The binder covers a surface near the C-terminal end of a bacterial enzyme, D,D-heptose 1,7-bisphosphate phosphatase. Here a short helix, a winding loop and a strand present hydrophobic side chains and backbone groups, with charged residues around them. The binder, a 63-residue miniprotein, lays two helices across this patch.

Target sequence: MKAIFLDRDGTINVEQPQYLTSIEKLDIMDEAYDAIRLIQENHFKSIVVTNQSCVGRGLLEEPLLQKIHETMRHRLAEKKAYLDSIYYCPHRPDEGCMCRKPKTGMFEQAAREHQIDLKQSYMIGDKEFDILAGKNAGLKTVLVLTGGGENTLKYFSKKIQPDFIAPNILEAVKWILSSQSHSPKNQKI

Starting binder: MSPETERIYQQIIALYREMMRTGDFSGAKMRELQSLLLQKVAAFEKAAREARARGEKPEFEFD

Backbone model:
């Protein structure tokens, strides 16, 4: 099974200056609806992997985070865009967990639960730890320039170099799909 | 960033902002964006090699 792993903030929804801690501040980017539909139409799993240290910091209760994610899935579903799963890391950076990106725990859990071939799979994100986590998990990587992507682009090395950069999640997904060996649309990239 | 790396970075940002402003995500624009990424990475790696040759730490590393 192939998957496209997605960061949440700055990739699917507009990133908040502070943490996203209320449902009314959830603002799904217009491109995310089409992108997620395109993922599912092309037989990839769409899987969110998100660091949510606001929970470990005591700024957001876990049940409210779950309601934010339920609301996100519902709004996407109203436009026939369906996420297969959402994985989150609730820990602070200094807790030594195994799930916080750039660590690979969320990717490995998703691979077990969804039977995912990580070597045939992709990570899309706007932060350096998204790119590094994707590489650490053996995925191909796409940096989006939405959210924090412009700042992330400043600071590459061979270790954190994305395989591709895209203006947004929809263009990232289009590139991934055009890279498949049986895709007739390579000329559009 | 080195001056060369900074210049290429600014070219990427300018192209990205033009693409978002116009809605032009054509294959030609997308290919140009990737070409600039490859040039930026090459410039960054060149600057890192030169800094190491002088006994200096490269400008950018993650902690």

All structures here are computed, so read every effect on binding as a prediction, not a measurement. Each step makes one or two mutations in the reference, the best binder so far, and is compared with it.

We begin with Y9E, which is predicted to impair binding severely. In the first helix, the binder's Tyr9 lies against the target's Leu153 and Lys154 and hydrogen bonds to the backbone of Glu150. With glutamate there, the model finds no reliable placement for the binder. A likely reason is that the ring's nonpolar surface gives way to a negative charge close to the target's Glu150.

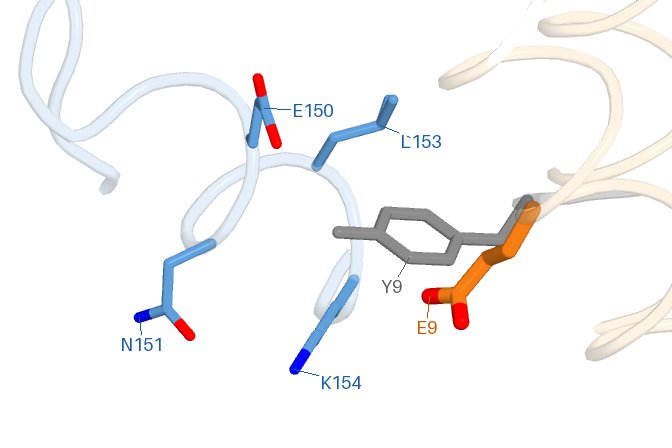
Y9E near the target's Glu150, Leu153 and Lys154, with the old side chain gray, the new one orange and target residues blue. Dashes in these pictures mark polar contacts in a single prediction; only those that persist from model to model count as bonds in the text.

L33D is expected to reduce affinity sharply. Leu33, in the binder's second helix, rests on the target's Ile165 and Pro167, and the variant has no dependable pose. Aspartate is shorter and charged, and shielding it from water against nonpolar neighbors is probably costly.

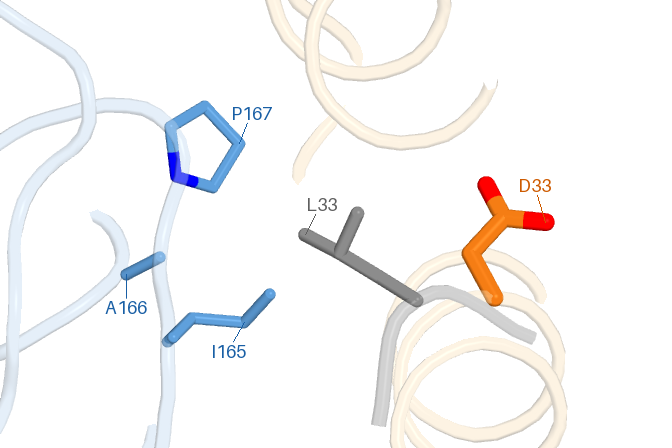
L33D beside the target's Ile165, Ala166 and Pro167.

With Q34E, the modelled interaction gets much weaker. The binder's Gln34 touches the target's Phe164 and Ile165 and hydrogen bonds to the Ile165 backbone. Glutamate has nearly the same shape, yet the binder's position becomes uncertain. Unlike an amide, a carboxylate cannot donate a hydrogen bond, and its charge may sit poorly beside these hydrophobic residues.

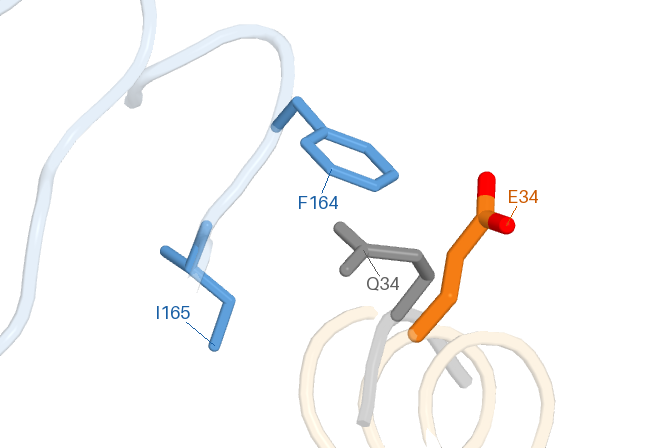
Q34E next to the target's Phe164 and Ile165.

P58G is predicted to improve binding. Position 58 lies in the binder's tail and makes no consistent target contact as either proline or glycine, so its contacts do not explain the gain. Glycine may let the tail settle differently. This variant becomes the reference, and in its model the binder's Met30, Arg31 and Gln34 also reach the target's Trp175.

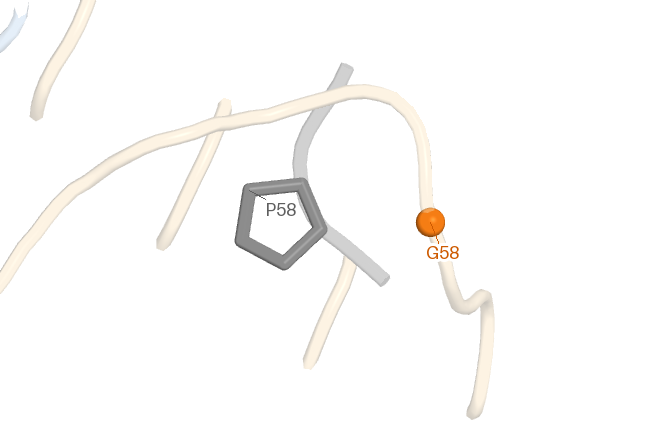
P58G, with no target residue near enough to be drawn.

The binder carrying K40Y is predicted to bind far worse. Its Lys40, in the second helix, lies against the target's Leu153 and hydrogen bonds to that residue's backbone. Tyrosine keeps both interactions and adds the target's Phe156, while the binder's Leu37 picks up Leu153. Farther away, however, the binder's Met19 loses the target's Pro167, and its Met30 loses Ala166 and Trp175. These shifts do not clearly account for so large a drop, but they show why a new local contact is never the whole story.

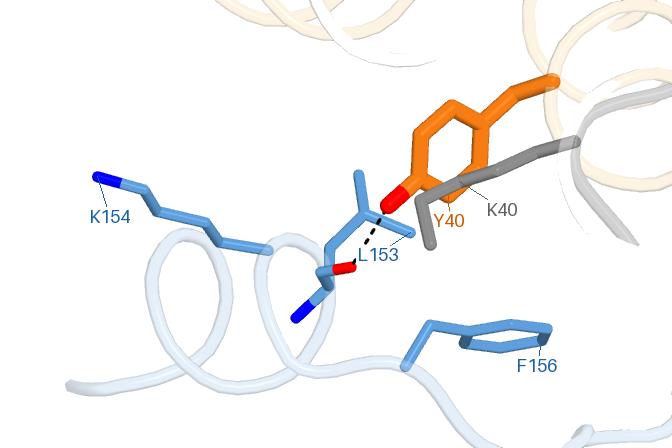
K40Y among the target's Leu153, Lys154 and Phe156.

The next step pairs F44R with D63Q, and the modelled interaction weakens greatly. The binder's Phe44, late in the second helix, meets the target's Ser157, while its terminal Asp63 only grazes the target's Lys159. The double mutant has no trustworthy pose. An aromatic ring is gone and the binder is more positive near a lysine-rich loop, but this step cannot separate the two mutations.

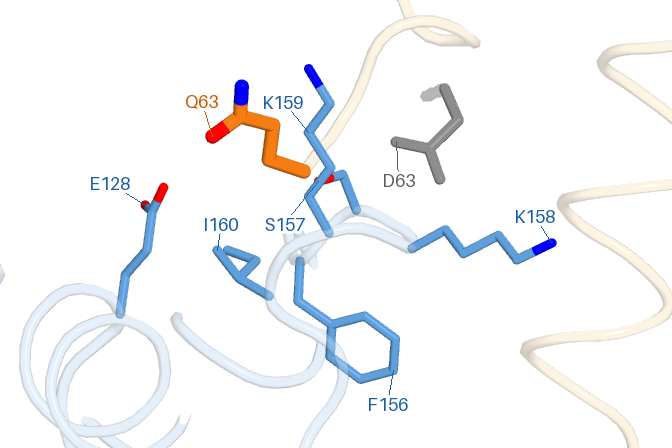
D63Q near the target's Glu128 and the loop from Phe156 to Ile160.

R17M and R31P together are expected to reduce affinity drastically. The binder's Arg17, in the first helix, forms a salt bridge with the target's Glu150, and its Arg31, in the second, leans on Trp175. No convincing complex emerges without them. Methionine cannot form the salt bridge, and proline tends to disrupt a helix, so either could be responsible.

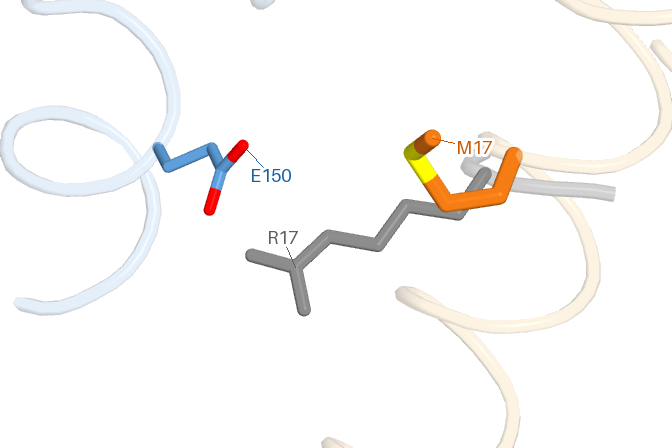
R17M opposite the target's Glu150.

Combining K40E with F62Y is predicted to impair binding heavily. The binder's Glu40 touches the target's Phe156 but gives up both of lysine's interactions with Leu153. In the tail, where Phe62 has no stable contact, Tyr62 hydrogen bonds to the target's Glu128 and touches Leu132. The binder's Met19 and Arg31 also lose the target's Pro167 and Trp175, respectively. The new tail contacts seem a poor exchange for those at the main site.

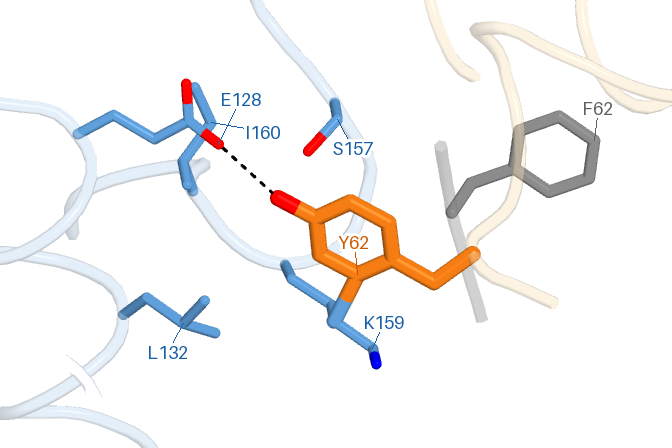
F62Y near the target's Glu128, Leu132 and Ile160.

With M1Q and Y16W, the design is predicted to bind worse. Glutamine drops the contact between the binder's Met1 and the target's Lys154. In the first helix, tryptophan keeps Tyr16's packing against the target's Leu145, Glu150 and Pro167, but its backbone hydrogen bond goes to Pro167 instead of Leu145. The binder's Met30 gains the target's Phe164, while Met30, Arg31 and Gln34 all leave Trp175. The larger ring may nudge the binder aside, though M1Q could also contribute.

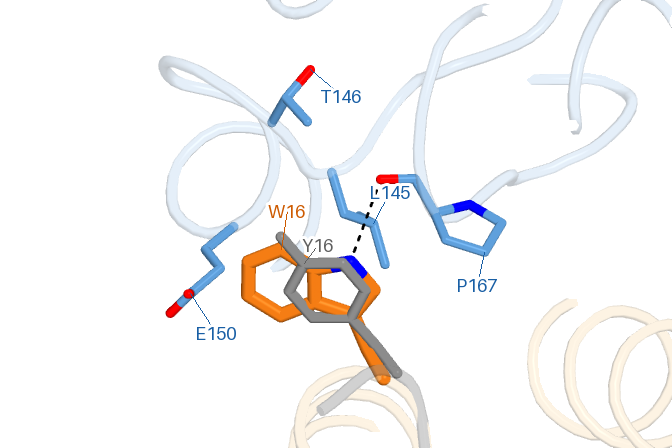
Y16W among the target's Leu145, Thr146, Glu150 and Pro167.

L33V makes the modelled interaction far weaker. The binder's Leu33 reaches the target's Ile165 and Pro167, whereas the valine variant cannot be placed with confidence. Hydrophobicity alone is evidently not enough. Valine, like aspartate, is shorter than leucine and less favorable in a helix, so reach and helix stability may both matter.

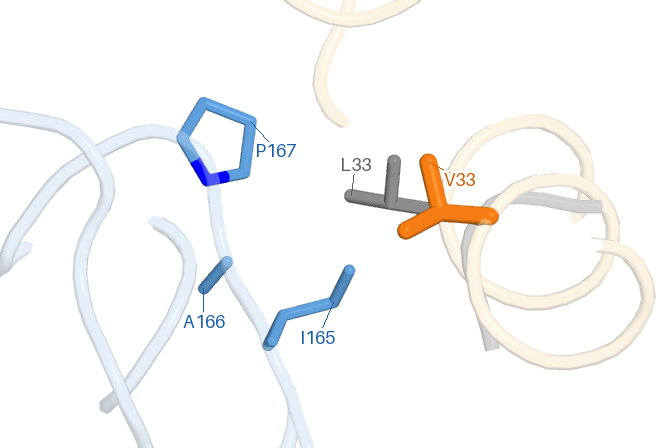
L33V facing the target's Ile165, Ala166 and Pro167.

Y9D with Q34K is expected to reduce affinity steeply. The mutations replace the binder's ring against the target's Glu150, Leu153 and Lys154, and its amide beside Phe164, Ile165 and Trp175. The resulting pose is unreliable. Neither mutation can be singled out, although the result agrees with the earlier hints that charge is unwelcome at these positions.

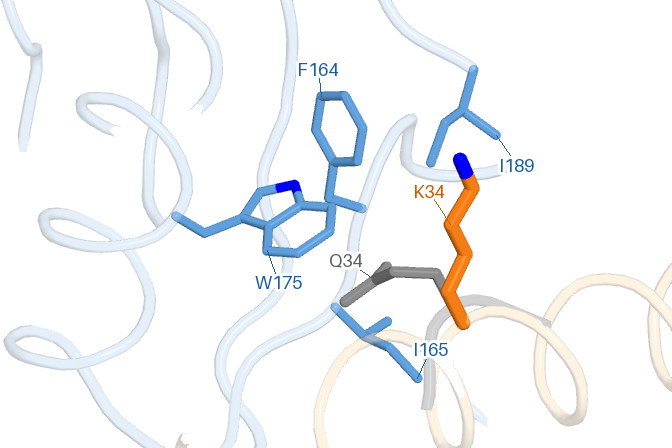
Q34K near the target's Phe164, Ile165 and Trp175.

Y9F and F25M leave predicted binding about the same. The binder's Phe9 loses tyrosine's hydrogen bond and packing with the target's Glu150 but stays on Leu153 and Lys154. Met25, in the loop between the binder's helices, touches the target's Pro167 and Glu171 just as phenylalanine does. Unless the two effects cancel, the ring at position 9 matters more than its hydroxyl. The reference is unchanged.

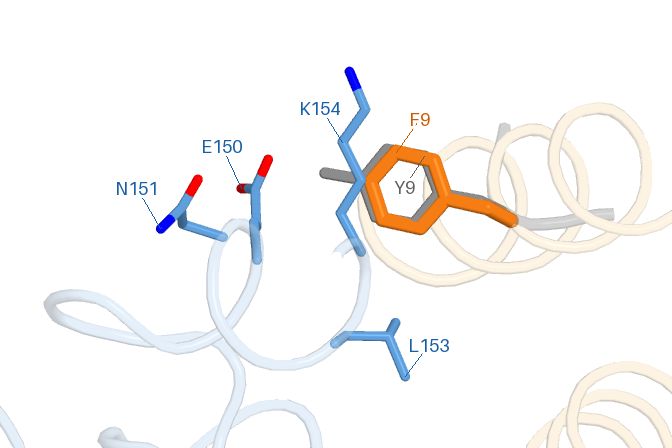
Y9F beside the target's Glu150, Leu153 and Lys154.

For M1L with F62Y, the modelled interaction gets much weaker. The binder's Leu1 keeps the contact with the target's Lys154, and its Tyr62 merely brushes Ser157. Elsewhere the binder gains contacts with the target's Phe164 and Lys154, including a salt bridge from its Glu6 to that lysine, but its Met19 leaves Pro167 and its Met30 and Arg31 leave Trp175. This reshuffling offers no clear explanation. F62Y is now part of two large predicted losses, but never alone.

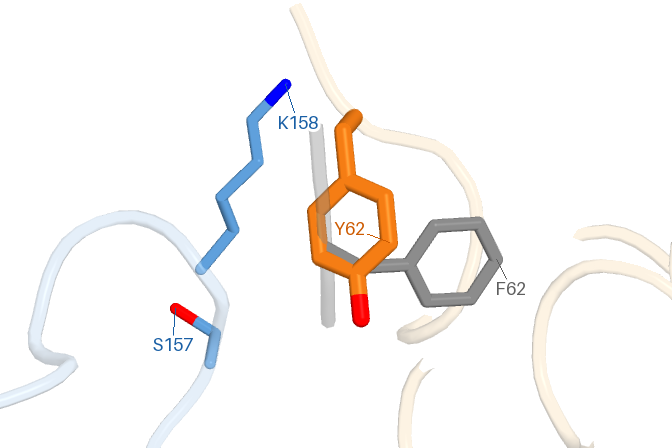
F62Y near the target's Ser157 and Lys158.

L37Y together with K40Y is expected to enhance affinity. The binder's Leu37, in the second helix, touches the target's Phe156, Phe164 and Ile165. Tyr37 keeps Phe156 and Ile165, trades Phe164 for Leu153 and Pro162, and hydrogen bonds to the Pro162 backbone. One turn along, Tyr40 retains lysine's interactions with the target's Leu153 and adds Phe156. The binder's Met30 gains the target's Phe164, and the contacts lost with K40Y alone are lost again, so those losses need not be harmful.

Since K40Y alone is strongly unfavorable in the predictions, L37Y makes the difference here, perhaps by filling the hydrophobic patch while anchoring its hydroxyl. Whether it would help without Tyr40 is untested. Both tyrosines enter the reference.

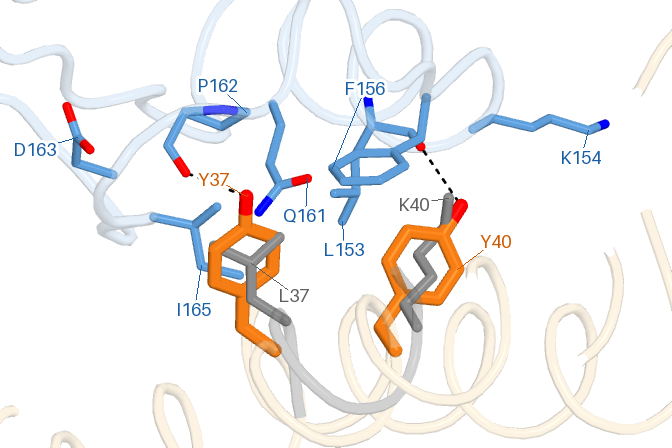
L37Y and K40Y against the target's Leu153, Phe156, Pro162 and Ile165.

M30I is predicted to have little effect on binding. In the binder's second helix, isoleucine keeps methionine's contacts with the target's Pro167 and Glu171 but loses Phe164, while the binder's Met19 regains Pro167. The position seems to accept either hydrophobic shape, and the reference keeps Met30.

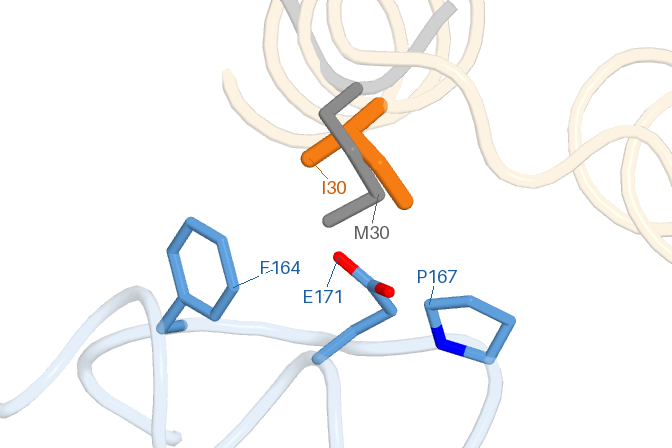
M30I near the target's Phe164, Pro167 and Glu171.

The variant with L33K and Y40P is predicted to bind much worse. It replaces the binder's Leu33, which sits on the target's Ile165, and its Tyr40, which engages Leu153 and Phe156, and it has no well-defined pose. A charge at a nonpolar contact and a proline within a helix are each plausible causes.

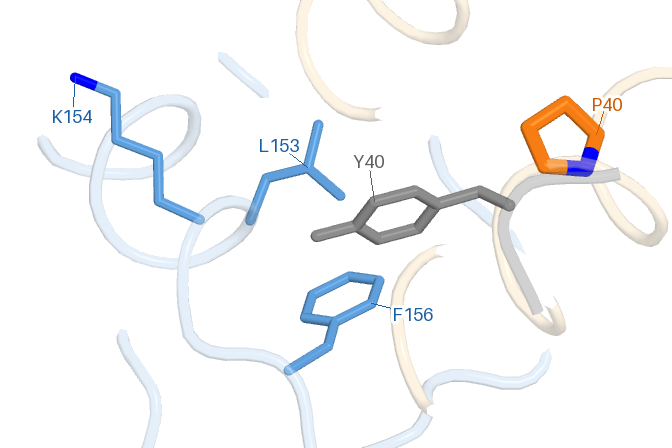
Y40P beside the target's Leu153, Lys154 and Phe156.

After Y16F, the modelled interaction is essentially unchanged. The binder's Phe16 cannot hydrogen bond to the backbone of the target's Leu145, but it still lies against Leu145, Glu150 and Pro167. As at position 9, the ring appears to do most of the work. Tyr16 stays in the reference.

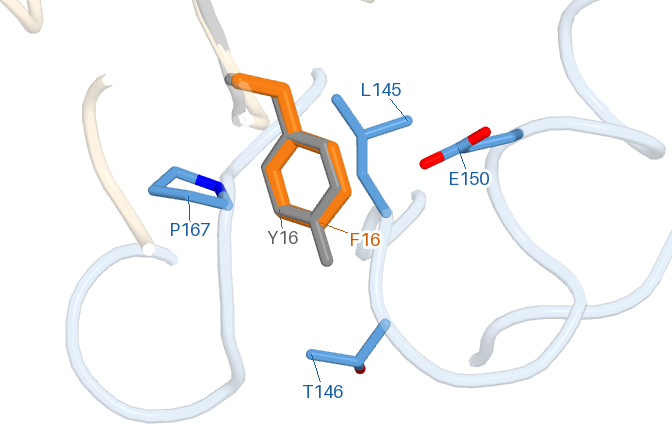
Y16F among the target's Leu145, Thr146, Glu150 and Pro167.

F44R by itself is expected to leave affinity roughly as it is. The binder's Phe44 touches the target's Phe156 and Ser157, while arginine gives up Ser157, keeps Phe156 and hydrogen bonds to its backbone. The binder's Gln34 also regains the target's Trp175 and its hydrogen bond to Ile165, and Tyr37 adds Phe164. The earlier predicted loss with F44R may therefore reflect D63Q or the different reference. The mutation is not carried forward.

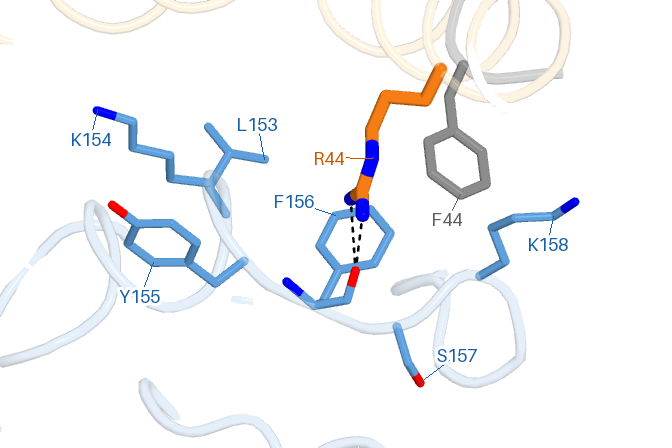
F44R alongside the target's residues from Leu153 to Lys158.

The best design overall carries L37Y, K40Y and P58G. It has a confidently modelled interface and is predicted to bind far better than the starting binder.

Final binder: MSPETERIYQQIIALYREMMRTGDFSGAKMRELQSLYLQYVAAFEKAAREARARGEKGEFEFD

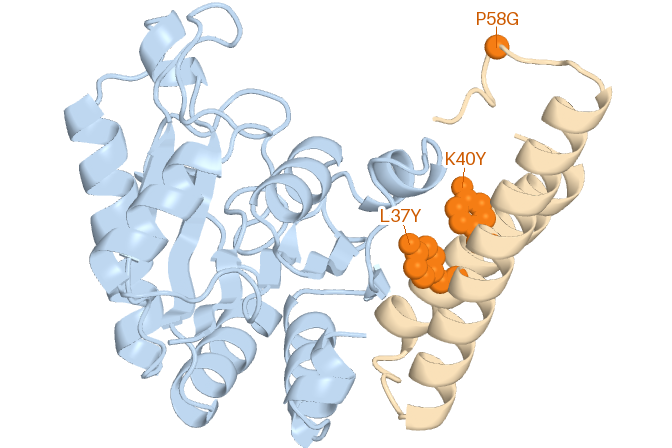
The final complex, with the target pale blue, the binder pale orange and the side chains that differ from the start as orange spheres.

For this target, the predictions favor hydrophobic packing across Leu153, Phe156, Ile165 and Pro167. The binder's first helix does best with six-membered aromatic rings at positions 9 and 16, whose hydroxyls appear optional. Its second helix calls for leucine at 33, neutral glutamine at 34, and tyrosine at 37 alongside tyrosine at 40. Arg17 is worth keeping opposite the target's Glu150, although its contribution is never isolated. Binder positions 25, 30 and 44 tolerate the substitutions tried, at least in some settings, and glycine is preferred to proline at 58.

The predictions argue against charge at binder positions 9, 33 and 34, a shorter side chain at 33, and Tyr40 without Tyr37. Prolines within the second helix, tryptophan at 16 and tyrosine at 62 also deserve caution, though each appears only in company with another mutation.